Replacements in an antibody Fv modelled against a bacterial acyltransferase

Target, a bacterial acyltransferase: HDLDPANRQSMSYAPIHIGKNVWIGANATVLAGVNIGDGAVVTAGAVVTKDVEPNTIVGGVPAKVIKKIEIKDR

Starting Fv, with each chain numbered sequentially: VH: EVQLVESGGGVVQPGGSLRLSCAASGFTSDSAQMSWIRQAPGKGLEWVSGILVFDDNTYYRDSVKGRFTISRDNSRKTLYLQMNSLRAEDTAVYYCARRDFSTTGGPDEDYWGQGTTVTVSS VL: DIVMTQTPLSLPVTPGEPASISCRSNQDLNEFNGFSELEWYLQKPGQSPRLLIYKDDRRYSGVPDRFSGSGAGTDFTLRISRVEAEDVGVYYCMQDNFVLYTFGQGTKVDIK

Modelled complex:
């Protein structure tokens, strides 16, 4: 919920879309409207404010790209 | 030029404590993991603990959890391993290792120090 | 817990001949979170370990092309096409799941 009482009624609901094979660490926060692509990793405690590309590790507050995972082609 | 140098090893009795240090120089990225990896005399490699440089999240093998603490001092570019309640089975050469992650999809970079020796004997 | 099992544990070799080392996981690495990788290390006598193969079958920078990795899932192989005297040491497979490393027991390669 919104922490400011004056904004409580304006709280918006936008779906969070999480792809397949996604790992989300403990106490991570994903904001409304964010899409997390297949194979993505969100490290513990991260605050995800923007879409996460497939096969990408993000971490920190706000979350940033830490690693692009090399995809096996077999 | 990049370098990892471990120090702080020594001889202690069971139940004692040691603090290992790993001085890291020449590294420019925080998209990395650092680890302590040990090797008992005549034995294989064993991962002990790791820390993510960008957010300081820490991880431990079960047998050291609660006894060992990994930490970093970012201003000094130094990794630490505080080892408490030491046991004979903790006797090993302890290596500092660092993996710099690729943010563009290429290979990560892998670095190891030369190790520091911890001996736990009664 | 993932366990990596190497065979053989001791491998005497003749220079010029091929050698193979096997590594088996008790869990399918393709089903463990989407970024588990199999790596191979060489520790030469008196030295720190050195990465040879990453992501199952890719040679790390500076590694001679006589080294190759293969396998997937639970069964992995390191092959040396023609062993040289400088290749002696202990070879380790290692599972890397981003946050944890799990090593095999090691395979000691010596000249006969």
């Amino acid at each position: 919920h919104d922490l400011d009482p004056a904004n409580r009624q304006s709280m918006s609901y936008a779906p969070i879309h999480i792809g397949k094979n996604v790992w989300i660490g403990a106490n991570a926060t994903v904001l409304a409207g964010v899409n997390i692509g297949d194979g993505a990793v969100v490290t513990a405690g991260a605050v995800v404010t923007k879409d996460v590309e497939p096969n990408t590790i993000v971490g920190g507050v706000p979350a940033k790209v830490i690693k692009k995972i090399e995809i096996k082609d077999r | 030029e990049v370098q990892l140098v471990e120090s702080g090893g020594g001889v202690v009795q069971p139940g004692g404590s040691l603090r290992l240090s790993c001085a890291a120089s020449g590294f420019t990225s925080d998209s990395a993991q650092m680890s302590w990896i040990r090797q008992a005399p005549g034995k294989g490699l064993e991962w002990v603990s790791g820390i993510l440089v960008f957010d300081d999240n820490t991880y431990y093998r079960d047998s050291v959890k609660g006894r060992f603490t990994i930490s970093r001092d970012n201003s000094r570019k130094t990794l630490y391993l505080q080892m408490n309640s030491l046991r004979a089975e903790d006797t090993a050469v302890y290596y500092c290792a660092r993996r710099d992650f690729s943010t563009t999809g290429g290979p990560d970079e892998d670095y190891w120090g030369q190790g520091t020796t911890v001996t736990v004997s009664s | 817990d993932i366990v990596m099992t190497q065979t053989p544990l001791s491998l005497p070799v003749t220079p010029g001949e091929p050698a193979s080392i096997s590594c088996r996981s008790n869990q399918d690495l393709n089903e463990f979170n989407g970024f588990s990788e199999l790596e191979w290390y060489l520790q030469k006598p008196g030295q720190s370990p050195r990465l040879l193969i990453y992501k199952d079958d890719r040679r790390y920078s500076g590694v001679p092309d006589r080294f190759s990795g293969s396998g997937a899932g639970t069964d992995f192989t390191l092959r040396i096409s023609r062993v040289e005297a400088e290749d002696v040491g202990v070879y380790y497979c290692m599972q890397d799941n981003f946050v944890l490393y799990t090593f095999g027991q090691g395979t000691k390669v010596d000249i006969k």

Nothing was measured in the laboratory: the structures were computed, and each effect was judged from the predicted interface.

The first candidate combined heavy-chain L52D in CDR-H2 with light-chain V99F in CDR-L3, where neither original residue touched the target consistently. The pair was predicted to be severely damaging. No reliable binding pose emerged to explain why, and the starting design was kept.

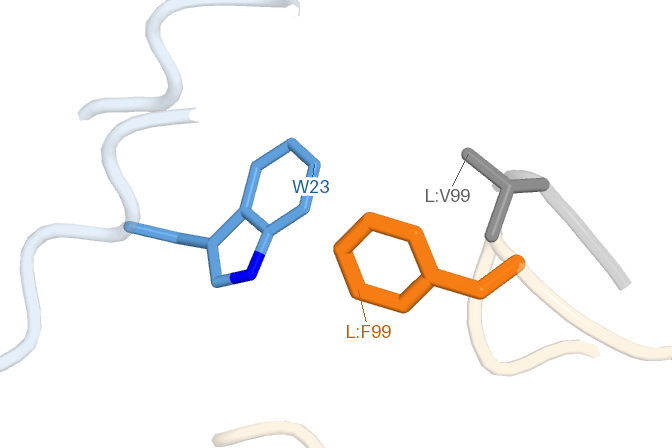
Light-chain V99F near target W23 in an overlay, with the old side chain gray, the new one orange and target residues blue. Dashes in these pictures mark polar contacts in a single prediction; the text counts only contacts that most of the models share.

Heavy-chain T103V/G105E/D108Q altered CDR-H3, where T103 had rested on target V65, G105 had grazed K68 and E70, and D108 had formed a salt bridge with K67. This candidate was expected to reduce affinity sharply. Its placement was uncertain, although a neutral glutamine could not have preserved the charge pairing with K67.

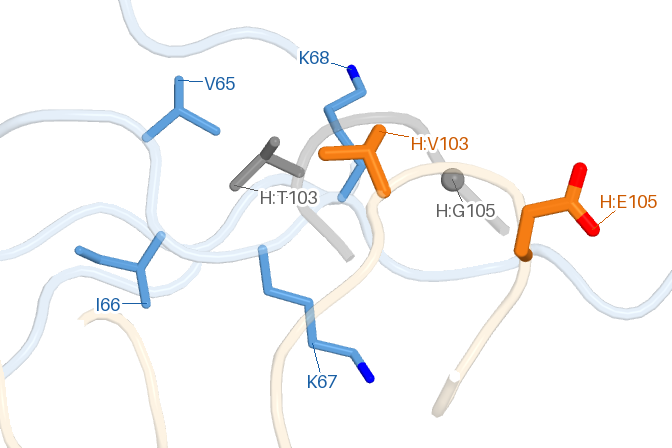
Heavy-chain T103V/G105E in an overlay with target V65 to K68.

Heavy-chain T104D and light-chain N33T/Y54R replaced residues that only brushed target K68, N21 and E70, respectively. The set was predicted to stabilize the complex and became the best design so far. Light-chain R54, a framework residue, formed a salt bridge with target E70, while light-chain T33 packed against N21 and R58 against K72. Heavy-chain D104 remained peripheral. The new charge pair was a plausible cause, though it was not tested alone.

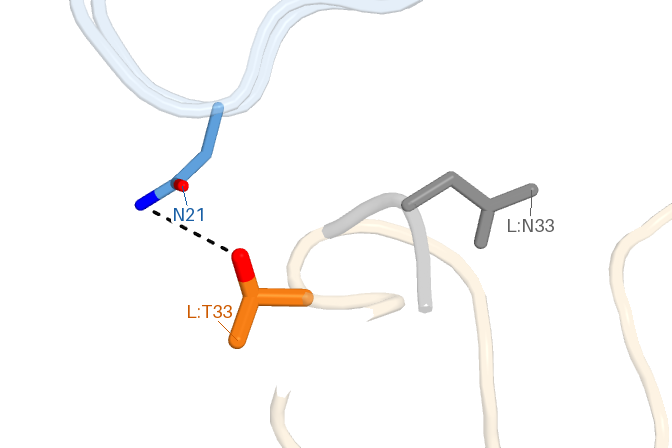
Light-chain N33T beside target N21 in an overlay.

In heavy-chain S31Y/S102R/D104S, S31 of CDR-H1 had lain against target I66, S102 had shared a backbone hydrogen bond with K68, and D104 had skimmed K68. Strong destabilization of the complex was predicted. No dependable pose was obtained, but bulky side chains may have crowded this target strand, and arginine would have brought positive charge near its lysines.

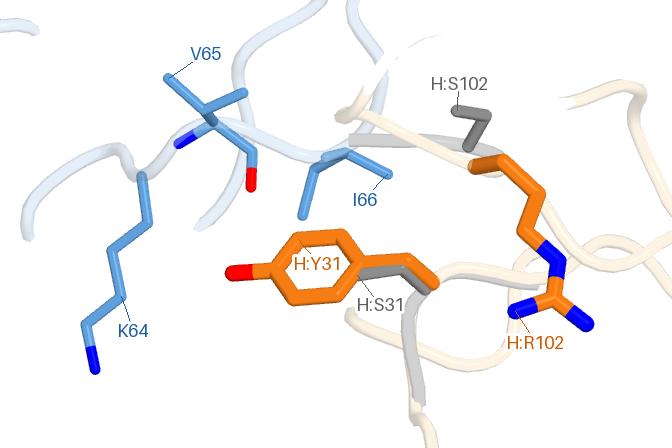
Heavy-chain S31Y/S102R in an overlay with target K64, V65 and I66.

Heavy-chain S102G/T103V changed the same hydrogen-bonding serine and its neighbor, which then lightly touched target V65 to K68. The candidate was predicted to be highly damaging. Heavy-chain V103 packed on target I66 and light-chain E37 paired with K67, but the backbone bond to K68 disappeared, as did light-chain R58 packing on K72. Glycine retains the bonding atoms, so a change in loop shape was the likelier cause.

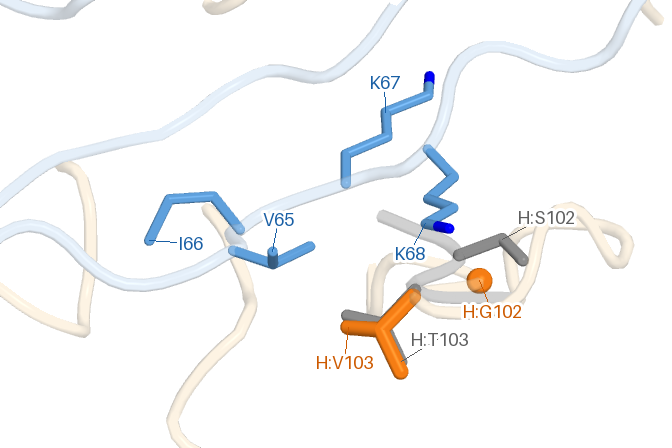
Heavy-chain S102G/T103V beside target V65 to K68.

Light-chain G34P/V99F replaced a CDR-L1 glycine that grazed target G39 and the valine that lacked a steady partner. These replacements were expected to enhance affinity and were carried forward. Light-chain F99 took over packing on target T43 from F98, P34 brushed N21, and D57 gained a salt bridge with K72. Proline may have stiffened the loop while the larger ring reached more of the target surface.

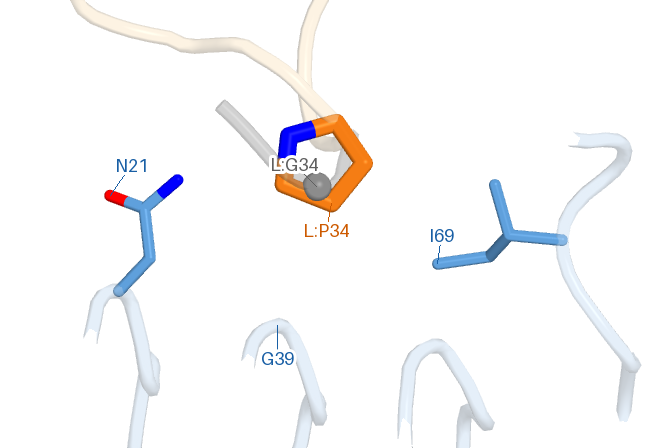
Light-chain G34P with target N21, G39 and I69.

The next candidate joined heavy-chain S31N/F101Y/G105D to light-chain F35P. Heavy-chain S31 had contacted target I66, F101 had covered I66 and K67, and G105 had grazed K68 and E70; light-chain F35 had lain on W23 and V41. The combination was predicted to be tolerated, with no clear gain, and was not retained. In a shifted pose, heavy-chain N31 hydrogen-bonded to the target I66 backbone and Y101 kept the ring's contacts, while light-chain residues 33 to 35 packed on W23, V41, I57 and I69. These gains apparently offset the loss of the backbone bonds to target K68 and E70 and the light-chain R54 salt bridge.

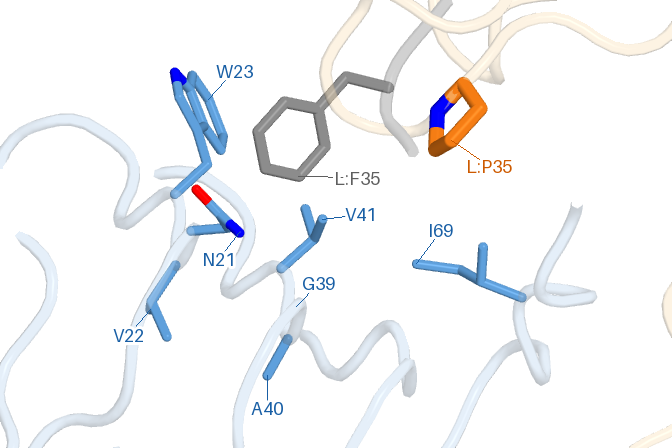
Light-chain F35P with target residues including W23, V41 and I69.

Heavy-chain P107G accompanied light-chain T33I/P34L/F98I. The two prolines had just reached target E70 and N21, respectively, T33 had no steady partner, and F98 had packed on W23 and V41. A large reduction in affinity was expected. Light-chain I33, L34 and I98 met target W23, V41 and I57, respectively, and F99 reached W23, but R58 lost its packing on K72. The new hydrophobic contacts perhaps could not compensate for removing an aromatic ring and two loop-restraining prolines.

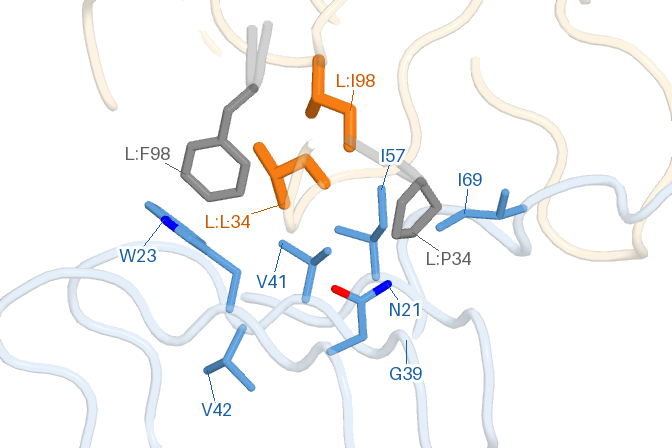
Light-chain P34L/F98I with target residues including W23, V41 and I57.

Heavy-chain S102D/T103Q/D104Y replaced the residues that bonded to the target K68 backbone, rested on V65 and skimmed K68, respectively. The candidate was predicted to destabilize the complex. Heavy-chain Q103 hydrogen-bonded to the V65 backbone and packed on V65 and I66, but D102 and Y104 made only glancing contact. Losing the K68 bond and light-chain R58 packing on K72 may have outweighed the gain.

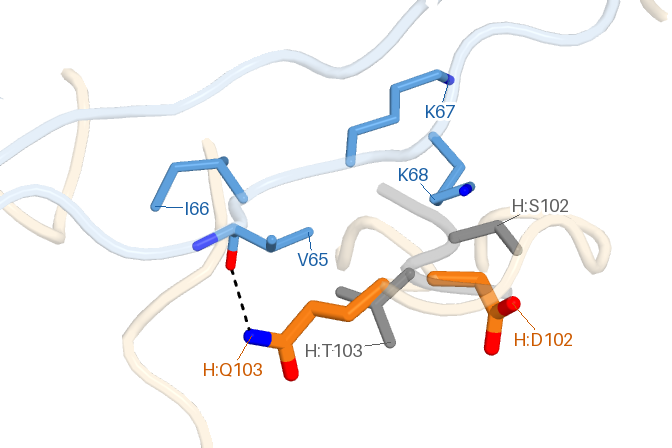
Heavy-chain S102D/T103Q beside target V65 to K68.

Heavy-chain L52D/F101Y was then combined with light-chain D56E/D96N. Heavy-chain F101 had covered target I66 and K67, light-chain D56 in CDR-L2 had paired with K72, and the other two had no steady contacts. Predicted to be advantageous, this became the best design so far. Heavy-chain Y101 and light-chain E56 preserved those interactions, and the other two stayed off the target. Light-chain E37 gained a salt bridge with K67, F98 traded V41 for I66, and F99 reached W23. These indirect adjustments may have supplied the benefit. L52D and V99F, damaging together in the first prediction, now coexisted, suggesting that their effect depended on the surrounding sequence.

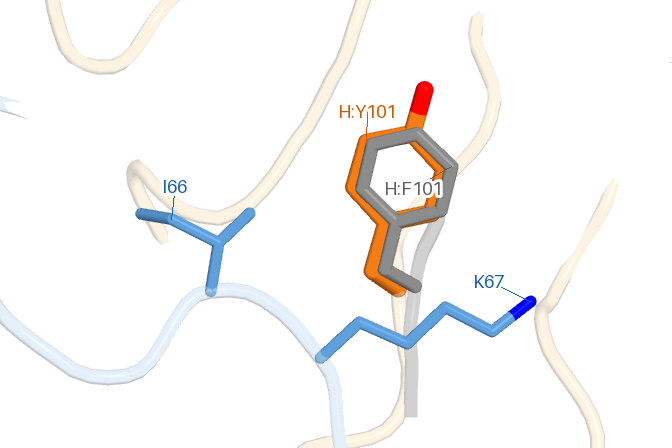
Heavy-chain F101Y with target I66 and K67.

In heavy-chain Q33F/D55G, Q33 had no regular target partner and D55 of CDR-H2 had brushed T43, A44 and G60. The pair was expected to reduce affinity. Neither new residue engaged the target. Heavy-chain S31 gained a bond to the I66 backbone, but F54 moved from T43 toward G60, D108 lost its packing on K67, and light-chain F35 left W23. The cost therefore seemed to come from disturbing other residues.

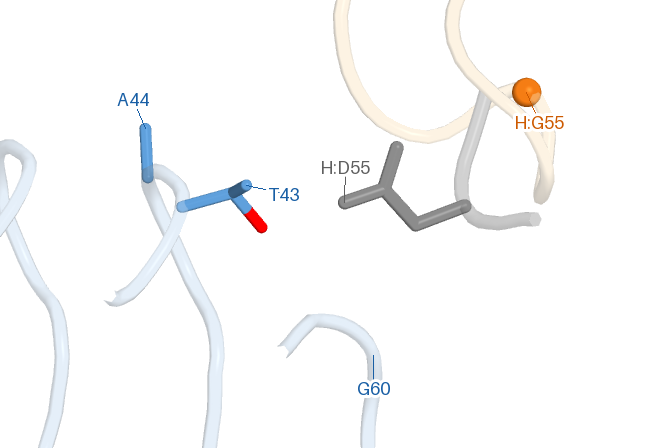
Heavy-chain D55G with target T43, A44 and G60.

Heavy-chain Q33F/G105D with light-chain F32G replaced that same glutamine, the glycine near target K68 and E70, and a ring at the edge of W23. This was predicted to destabilize the complex greatly. Of the new residues, only D105 touched the target, grazing the like-charged E70. Despite new packing elsewhere, target K67 lost its salt bridge with light-chain E37 and its packing with heavy-chain D108, which may have contributed.

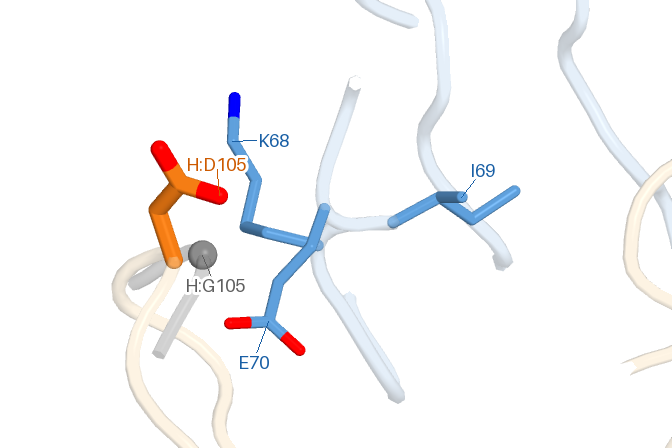
Heavy-chain G105D with target K68, I69 and E70.

Of the residues changed in heavy-chain S31N/A32G/D56I, only S31 had a steady contact, with target I66. Affinity was expected to fall steeply. Heavy-chain N31 lost that contact, although V53 reached I66 and I56 packed on G60. Heavy-chain F54 left T43 for G60 and K64, and D108 stopped packing on K67, suggesting an unfavorable repositioning of the loops.

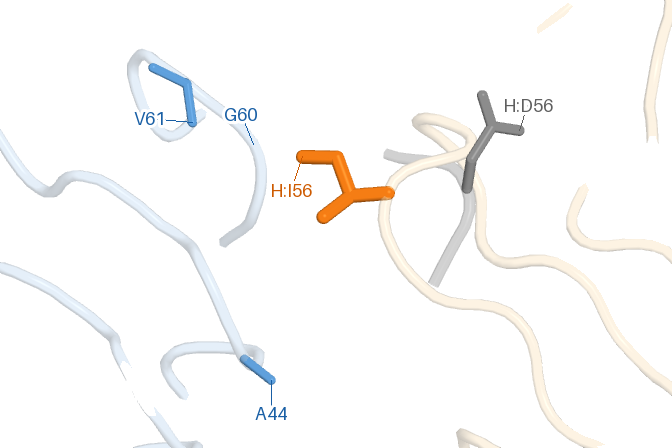
Heavy-chain D56I with target A44, G60 and V61.

Heavy-chain V53P/D56I and light-chain F32G replaced two CDR-H2 residues without steady contacts and the ring bordering target W23. The set was predicted to be damaging. Heavy-chain P53 packed on target I66 and I56 on G60, and S31 bonded to the I66 backbone. However, heavy-chain F54 again left T43, D108 lost its K67 packing, and light-chain P34 took the place of F35 on W23. The new contacts appeared to be poor substitutes.

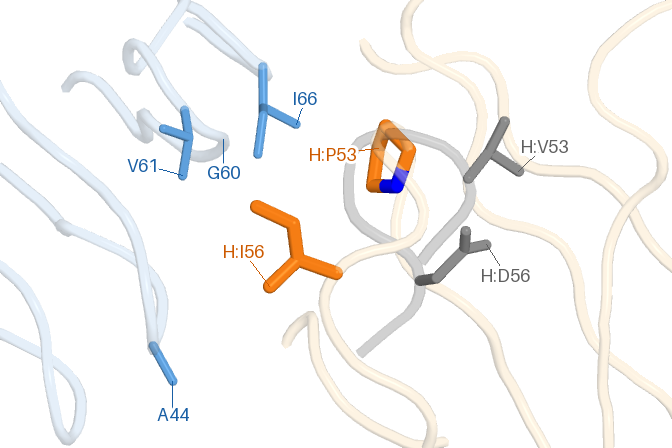
Heavy-chain V53P/D56I with target A44, G60, V61 and I66.

Another candidate paired heavy-chain D56I/E109K with light-chain F32G; neither acidic residue had engaged the target, and F32 had only skimmed W23. The predicted destabilization was large. Heavy-chain I56 again met target G60 and F54 left T43, while heavy-chain S31 lost I66 and light-chain F35 lost W23. Heavy-chain K109 found no partner, and the added positive charge may have suited the lysine-rich target strand poorly.

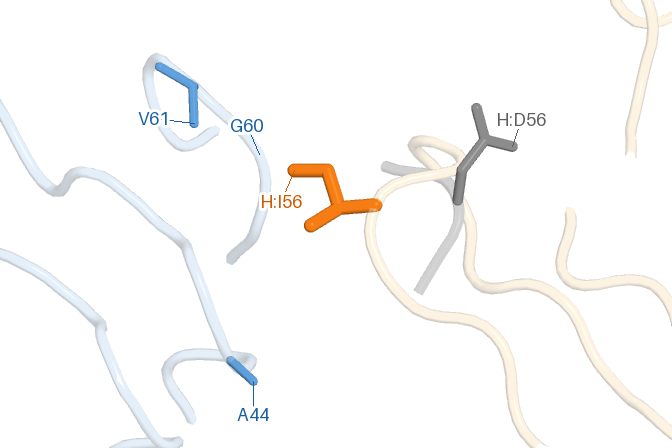
Heavy-chain D56I, from the E109K candidate, with target A44, G60 and V61.

Heavy-chain D56I was also tried with light-chain F32G/R54Y, replacing the noncontacting aspartate, the ring near target W23 and the arginine paired with E70. The combination was expected to reduce affinity substantially and gave no trustworthy pose. Tyrosine could not have kept the salt bridge, but the other two replacements had also appeared only in unfavorable candidates.

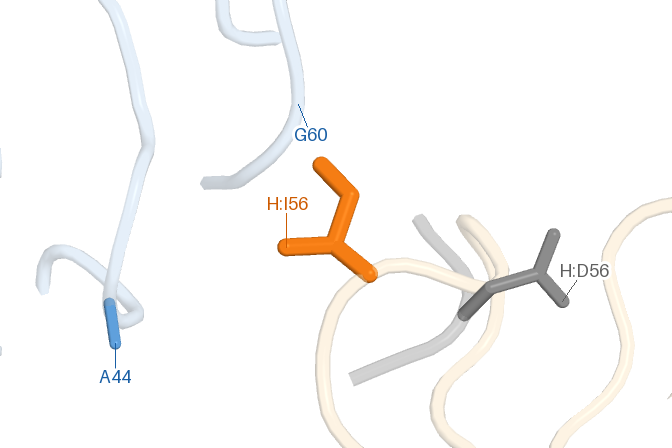
Heavy-chain D56I in an overlay with target A44 and G60.

Heavy-chain S31P/S102Y/T103I and light-chain D57Q changed residues that had packed on target I66, bonded to the K68 backbone, rested on V65 and paired with K72, respectively. The prediction was for severe damage. With no credible pose the cause remained unresolved, though crowding along the strand and the lost charge were both plausible.

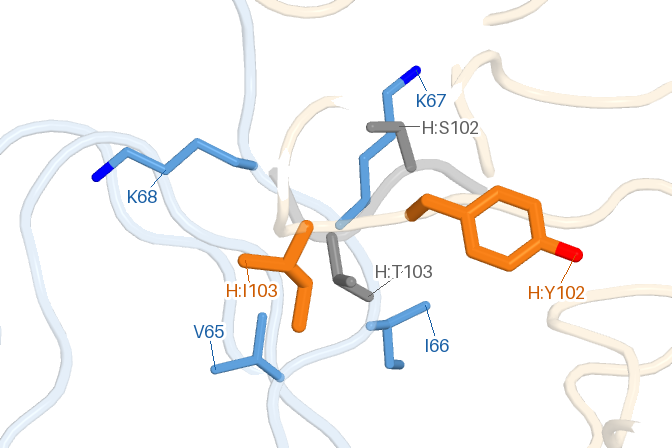
Heavy-chain S102Y/T103I in an overlay with target V65 to K68.

The best design overall carried heavy-chain L52D/F101Y/T104D and light-chain N33T/G34P/Y54R/D56E/D96N/V99F. It had a confidently modelled interface and was expected to enhance affinity greatly over the start.

Its sequence was: VH: EVQLVESGGGVVQPGGSLRLSCAASGFTSDSAQMSWIRQAPGKGLEWVSGIDVFDDNTYYRDSVKGRFTISRDNSRKTLYLQMNSLRAEDTAVYYCARRDYSTDGGPDEDYWGQGTTVTVSS VL: DIVMTQTPLSLPVTPGEPASISCRSNQDLNEFTPFSELEWYLQKPGQSPRLLIRKEDRRYSGVPDRFSGSGAGTDFTLRISRVEAEDVGVYYCMQNNFFLYTFGQGTKVDIK

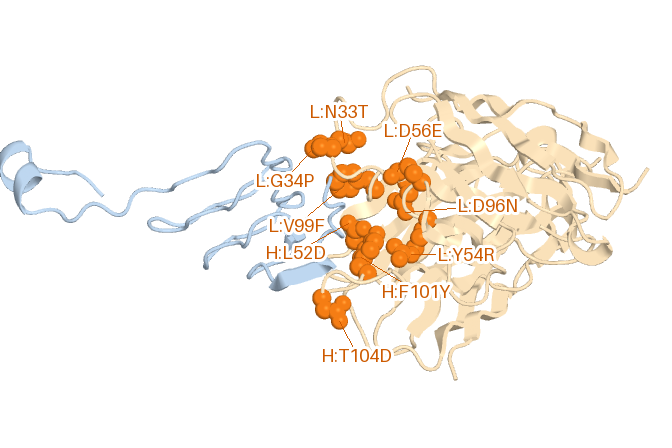
The final complex, with the target pale blue, the binder pale orange and side chains differing from the start as orange spheres.

The predictions favored complementary charges along target K67 to K72: acidic heavy-chain D108 and light-chain E37 for K67, basic light-chain R54 and R58 for E70, and acidic light-chain E56 and D57 for K72. They favored aromatic rings on the target's nonpolar surface, with heavy-chain F54 and Y101 around I66 and light-chain F35, F98 and F99 across W23, V41 and I57. Small heavy-chain residues S31, S102 and T103 suited the strand from V65 to K68, and heavy-chain N57 and S102 and light-chain K55 hydrogen-bonded to the target backbone at A44, K68 and E70, respectively. The predictions disfavored candidates that replaced heavy-chain S102 or T103, drew heavy-chain F54 off target T43, removed light-chain F32 or neutralized salt-bridging residues. Because replacements were always made in groups, these preferences remained inferences.